The target was a cyclic nucleotide-binding/CBS domain-containing protein from Salinibaculum.

Target sequence: MIPLAVECAMSSPVQTVTAECSAVEAAQRMRADGVGSLVVRDDTDAIAGLVTQSDIIEVLAAGADMATTTVADLMSSPVVTVGSDDRILAAAELMKNNSVRRLPVVDDGELVGIVTTTDLTHYLPRLRGTILRNRPELNPPVTQ

Starting binder sequence: QRAIFNFSQRVRVQRGDLLVLVRVDARDRVLQMRGFRKAPGGYRPATLTEAQREDAEREARAEVRRRLAAQ

Folding the sequences together gives this model.
Amino acid sequence: MIPLAVECAMSSPVQTVTAECSAVEAAQRMRADGVGSLVVRDDTDAIAGLVTQSDIIEVLAAGADMATTTVADLMSSPVVTVGSDDRILAAAELMKNNSVRRLPVVDDGELVGIVTTTDLTHYLPRLRGTILRNRPELNPPVTQ
Amino acid sequence: QRAIFNFSQRVRVQRGDLLVLVRVDARDRVLQMRGFRKAPGGYRPATLTEAQREDAEREARAEVRRRLAAQ
């Protein structure tokens, strides 16, 4: 098995907001930066939470007044994190065990990136291909 | 997205003017809960009492169990 590190799949720099940011502004930031989530920092620059497109869509669809809804109202806390040199499969396991789709990447107390289930799906075929090349008896039958 | 990354379900619990959005996983854990109260212009964030949280958790877990049993 050939391990791949989280740093190979993560996005940098990570996009952040404060808890006082409005839901509308957060959505605009996600669109402008092309990201599905933002890491929330408090006034000490520590990680306070994580807010996602799904969080925004859920409250919008429920009829929330988006002008008065803030990131503090939407964010998930506490946040599960990984290190940049952790293996991708370990990150996937953390996502499954904690029922989260995104993990901020932290090295020595510093936020250095974010990794998502979408990032991991790009590497699962590569990992499977490496296993099958080294273990040909495990190849699935050819199917249509 | 592959099935291995679909970990939870979202449930709306309505109690008059109170709306509670709950996210529950297949292991019956409440991952997220957000309260809102109806006001002019839409629902606005609202603090839930302990009784309201307990009621919303109970209903949301029951709903997810019903959904899973119907599969």

All structures and binding effects described here were inferred by computation, and none was observed experimentally.

Y43L underperformed the starting sequence in silico. Binder Tyr43, on the fourth strand, lay against target Gly63 and formed backbone hydrogen bonds with Gly63 and Asp65. Leucine preserved all of this, so the contacts did not explain the decline. The mutation was dropped.

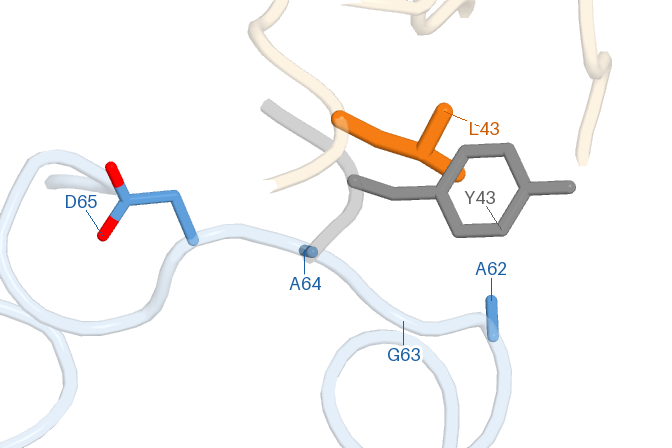
Y43L beside target Gly63 and Asp65, with the old side chain gray, the new one orange and target residues blue. These views use one predicted model apiece and draw its polar contacts as dashes; the text goes by what most predictions agree on, which may be fewer bonds.

L21I/L31I/Y43R/P45G underperformed by a wide margin, and no reliable binding pose emerged. In the parent sequence, Leu21 had rested on target Glu58, Val59 and Ala62, Leu31 on Ser99, Tyr43 on Gly63, and Pro45 on Asp73. With packing altered on several strands at once, no single mutation could be blamed.

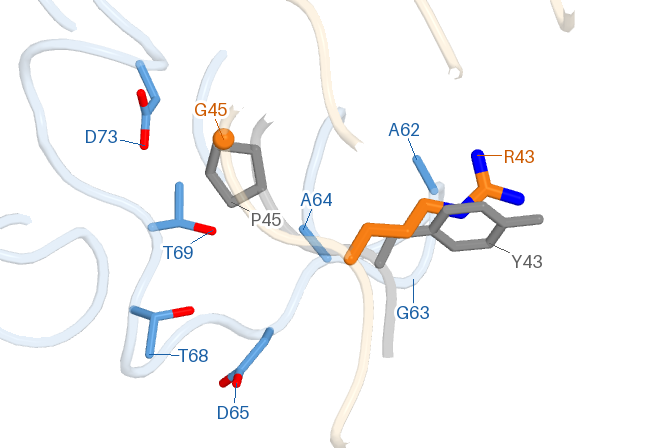
Y43R/P45G near target Gly63, Asp65 and Asp73.

R2A/F5H/V22P/G41K also fell far short in silico, leaving the pose uncertain. Binder Phe5 had packed against target Thr117 and Thr121 while its backbone bonded to Arg101. Arg2 and Val22 had no stable contacts, and Gly41 only grazed target Asp65. A more polar ring at position 5 or lost loop flexibility at 41 may have contributed.

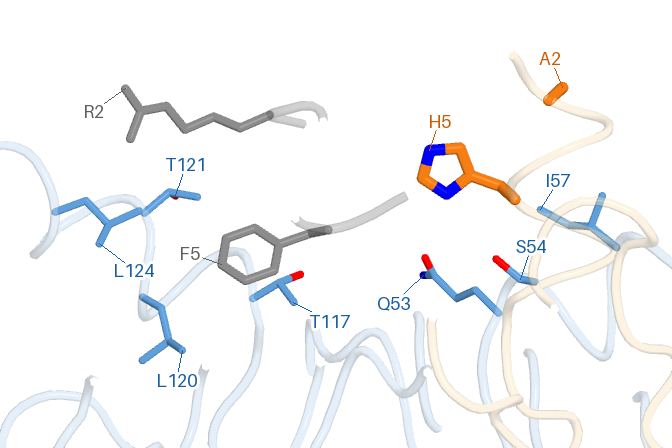
R2A/F5H, overlaid on the parent pose, near target Thr117 and Thr121.

R12Q/L19M outperformed the starting design and became the parent sequence. Binder Gln12, like the arginine before it, only brushed target Ala62, while Met19 took over leucine's packing on that residue. Flexible methionine may have fitted the small alanine better, but the contacts were unchanged and neither mutation was tested alone.

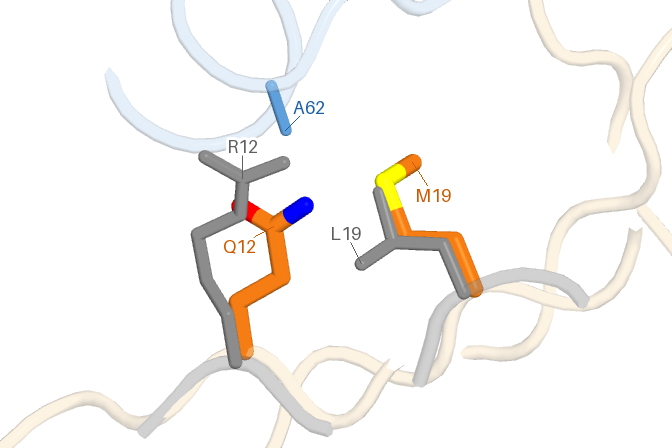
R12Q/L19M around target Ala62.

With D25P/Q32D, the binder underperformed severely and could not be placed with confidence. Its Asp25 had hydrogen-bonded to target Ser99, and its Gln32 to Asp55, Ser76 and the Leu74 backbone. Proline has no polar side chain, and aspartate at 32 would bring negative charge toward target Asp55. Either could have hurt.

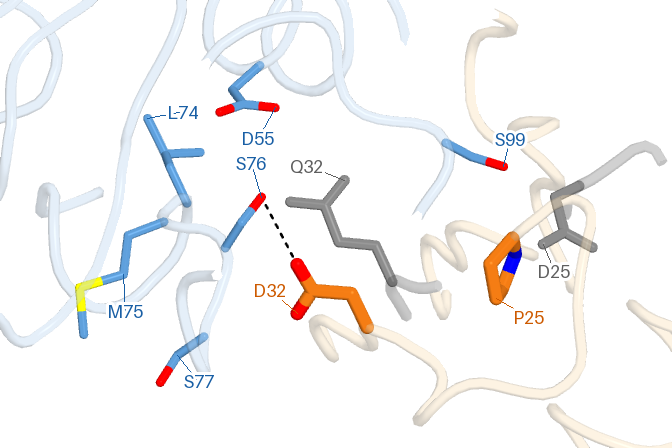
D25P/Q32D near target Ser99, Asp55, Leu74 and Ser76.

L21M underperformed the parent sequence in silico. On the second strand, Met21 covered target Glu58, Val59 and Ala62 just as leucine had, and binder Arg27 even gained a hydrogen bond to target Asn97. The contacts offered no explanation, although branched leucine may have been cheaper to hold in place.

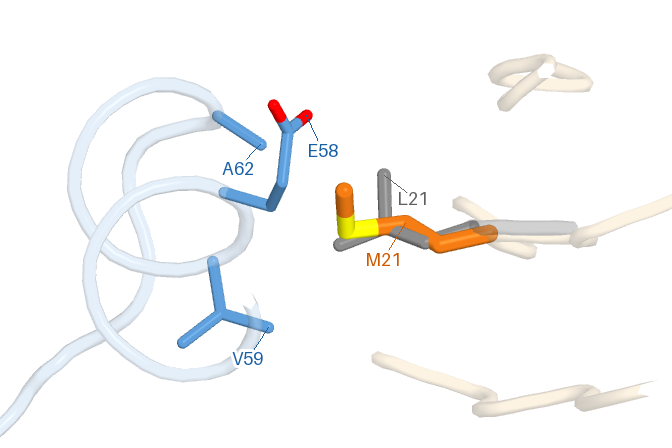
L21M against target Glu58, Val59 and Ala62.

P40A performed on a par with the parent sequence and was not kept. Neither residue at this binder loop position made lasting contact with the target. Binder Arg34 stopped packing on target Asp55, at no evident cost.

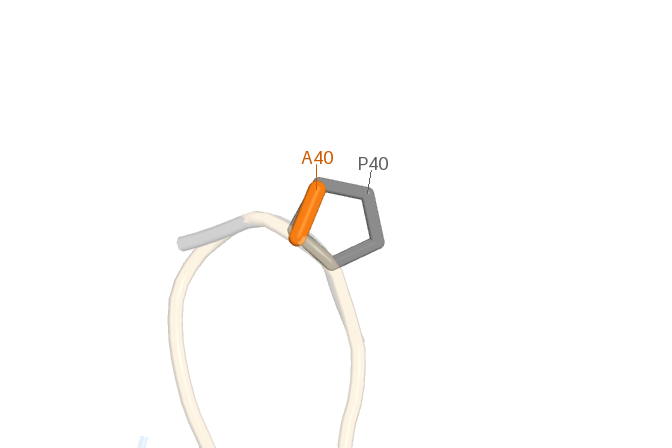
P40A, with no target residue close enough to draw.

F5A/M19I/R29L/Y43N underperformed heavily, and the binder shifted on the target. Ala5 lost phenylalanine's packing on target Thr117, Ile19 scarcely reached Ala62, and Leu29 gave up arginine's hydrogen bonds to Ser99 and the Asn97 backbone. Binder Pro45 also left target Thr69. Asn43 kept the backbone pairing and added a bond to the target Ala62 backbone, and binder Arg44 found target Thr68, but these gains apparently did not offset the losses.

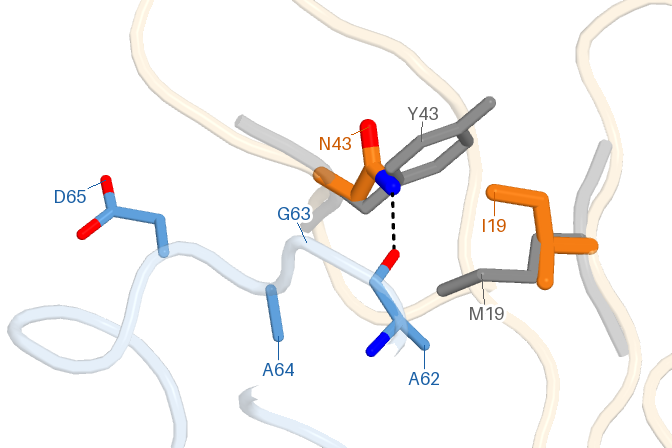
M19I/Y43N beside target Ala62, Gly63 and Asp65.

R34W outperformed the parent sequence in silico and was carried forward. On the third strand, binder Arg34 had formed salt bridges with target Asp55 and Glu58 and packed against Asp55 and Leu74. Tryptophan gave up the salt bridges but spread across Asp55, Glu58, Val59 and Leu74, still hydrogen-bonding to the Leu74 backbone. Binder Leu21 meanwhile lost contact with Glu58. Covering this partly hydrophobic patch with a broad ring seemed to be worth more than pairing its charges.

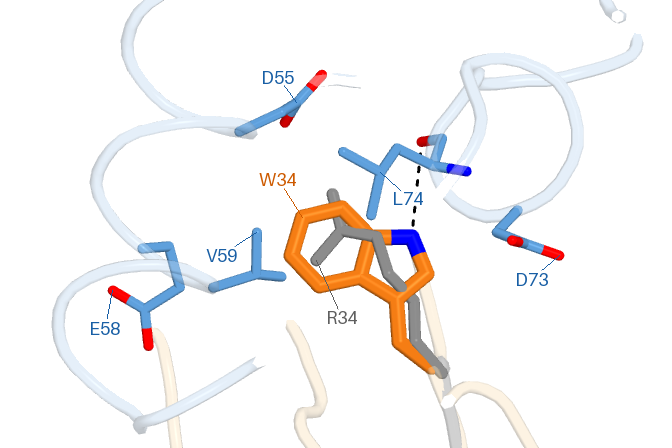
R34W among target Asp55, Glu58, Val59 and Leu74.

F36Y/Y43I underperformed the new parent sequence drastically and yielded no dependable pose. Binder Phe36 had sat against target Val59, Ala64 and Thr69, a largely nonpolar site where a hydroxyl might be hard to bury. Isoleucine also removed the Tyr43 ring beside target Gly63, and since Y43L alone had been unfavorable, the hydroxyl could not be singled out.

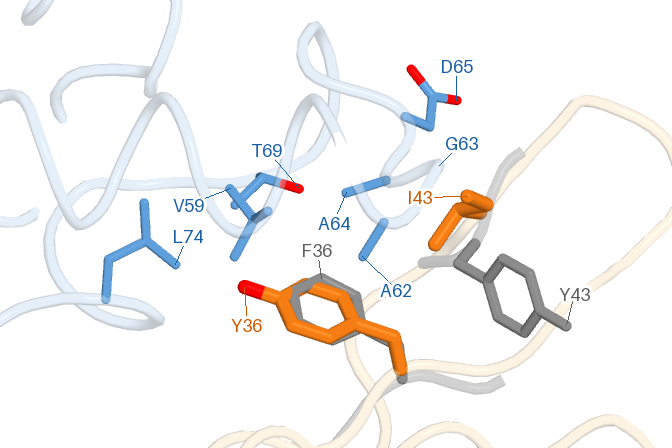
F36Y/Y43I, overlaid on the parent pose, near target Val59, Gly63, Ala64 and Thr69.

For R23L/L31W, the result was a steep underperformance with an unresolved pose. Binder Arg23 had donated a hydrogen bond to the target Ser99 backbone, and Leu31 had packed on the same serine. Leucine could not supply that bond, and tryptophan may have crowded the site.

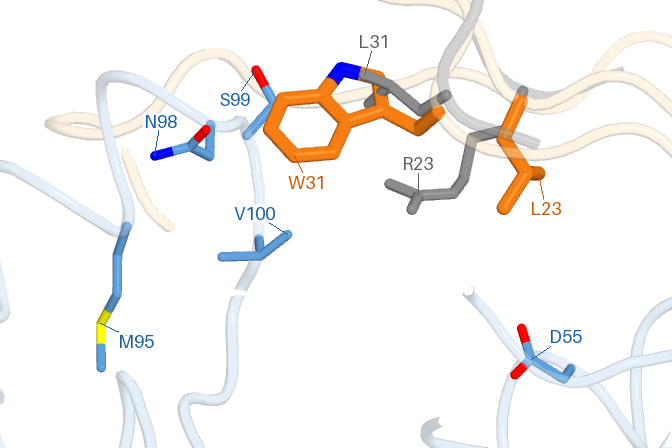
R23L/L31W, overlaid on the parent pose, around target Ser99.

M19T/G41E ran far behind the parent sequence in silico. The shorter Thr19 hardly reached target Ala62, and Glu41 set a negative charge near target Asp65. Binder Arg44 lost its salt bridge to Asp65 and Arg29 its bond to target Ser99, although Leu21 regained Glu58. Repulsion and poorer packing were both plausible causes.

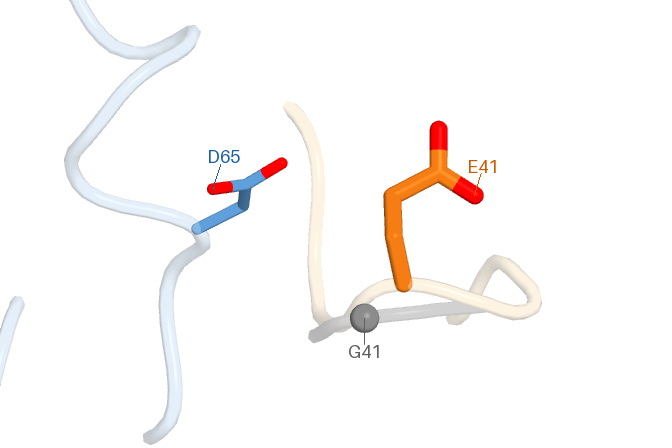
G41E next to target Asp65.

W34Q underperformed sharply. Binder Gln34 retained the backbone hydrogen bond and packing at target Leu74 but no longer covered Asp55, Glu58 or Val59, and binder Arg29 lost its bond to target Ser99. Because arginine, tryptophan and glutamine all bonded to Leu74, tryptophan's advantage probably lay in its wider packing.

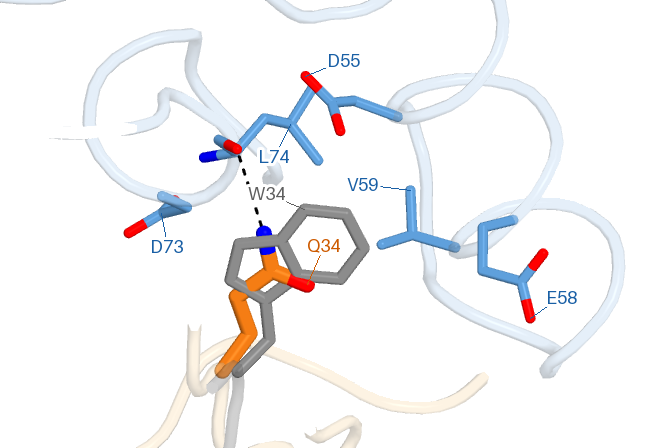
W34Q near target Asp55, Glu58, Val59 and Leu74.

L21Q/D25I/R29K/L31Y greatly underperformed in silico, with no trustworthy pose. Glutamine made position 21 polar where leucine had met target Val59 and Ala62. The other mutations replaced the binder residues that had bonded to or packed on target Ser99, including Arg29, which also held the Asn97 backbone. Their separate effects remained unknown.

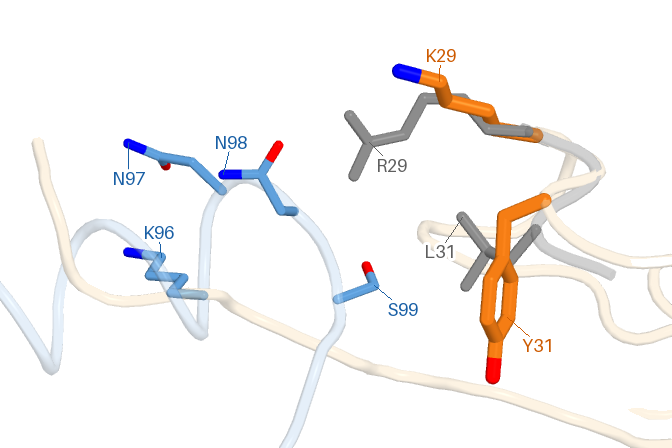
R29K/L31Y, overlaid on the parent pose, near target Asn97 and Ser99.

F7T/D25S/Q32K/R44K roughly matched the parent sequence and was set aside. Thr7 lost phenylalanine's faint contact with target Arg101, and Ser25 merely brushed Ser99 where aspartate had bonded. Lys32 turned glutamine's hydrogen bond with target Asp55 into a salt bridge and kept the bonds to Leu74 and Ser76. Lys44 preserved the salt bridge to target Asp65, and binder Arg23 gained bridges to Asp55 and Glu58. Gains and losses may have cancelled.

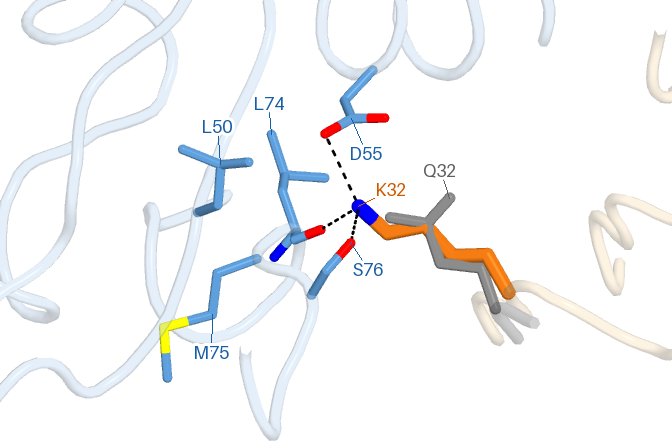
Q32K beside target Asp55, Leu74 and Ser76.

I4L/V22P/Q52E/E54A outperformed the parent sequence in silico and replaced it. None of the new residues, in a loop, the second strand and the helix, steadily touched the target, and Ile4 had only skimmed target Lys96. Binder Gln32 gained a bond to the target Met75 backbone, while Leu21 lost target Val59 and Leu31 lost Ser99. These shifts did not clearly explain the improvement, which may have come through the binder's own fold. V22P was evidently tolerable here, despite belonging to an earlier unfavorable variant.

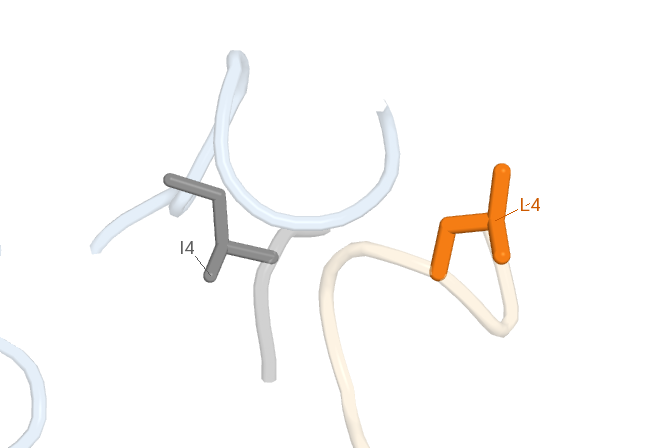
I4L, with the old binder overlaid on the new pose and no target residue close enough to draw.

A39G left performance essentially level and was not adopted. Neither alanine nor glycine in this binder loop engaged the target steadily.

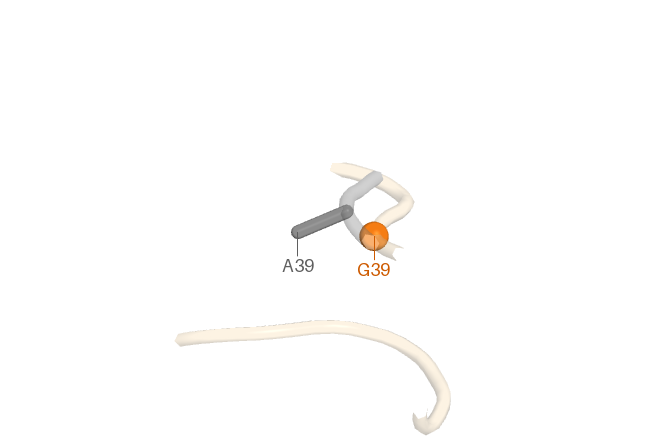
A39G, with no target residue close enough to draw.

The best design carried I4L/R12Q/L19M/V22P/R34W/Q52E/E54A. It far outperformed the starting sequence in silico and had a confidently predicted interface.

Final binder sequence: QRALFNFSQRVQVQRGDLMVLPRVDARDRVLQMWGFRKAPGGYRPATLTEAERADAEREARAEVRRRLAAQ

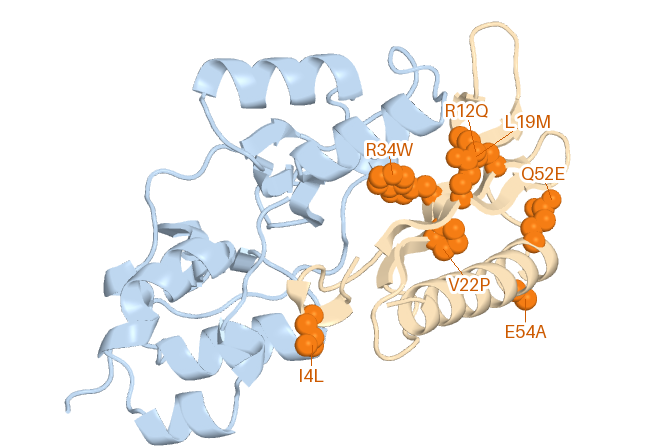
The final complex, with the target pale blue, the binder pale orange and side chains differing from the start as orange spheres.

Overall, the predictions favored broad nonpolar packing bordered by hydrogen bonds to the target backbone. The clearest preference was for a large aromatic at binder position 34, where tryptophan covered target Asp55, Glu58, Val59 and Leu74. Around it, the best design used Phe36 on target Val59, Ala64 and Thr69, Met19 and Leu21 on Ala62, and Pro45 on Thr69 and Asp73. Binder Tyr43 paired its backbone with target Gly63 and Asp65, and every variant replacing it underperformed.

Polar side chains suited the remaining anchors. Binder Arg10 formed a salt bridge with target Asp55, Gln32 bonded to the Leu74 and Met75 backbone, Arg29 to the Asn97 backbone, and Asp25 to Ser99, where Phe7 also packed. Serine at 25 and lysine at 32 were tolerated together within a larger variant.

Single mutations argued against glutamine at 34, methionine at 21 and leucine at 43. With less certainty, since the evidence came from combined mutations, the predictions also disfavored acidic residues at 32 or 41 facing the target's aspartates, short branched residues at 19, bulky aromatics at 31, and the replacement of Arg29 or Phe36.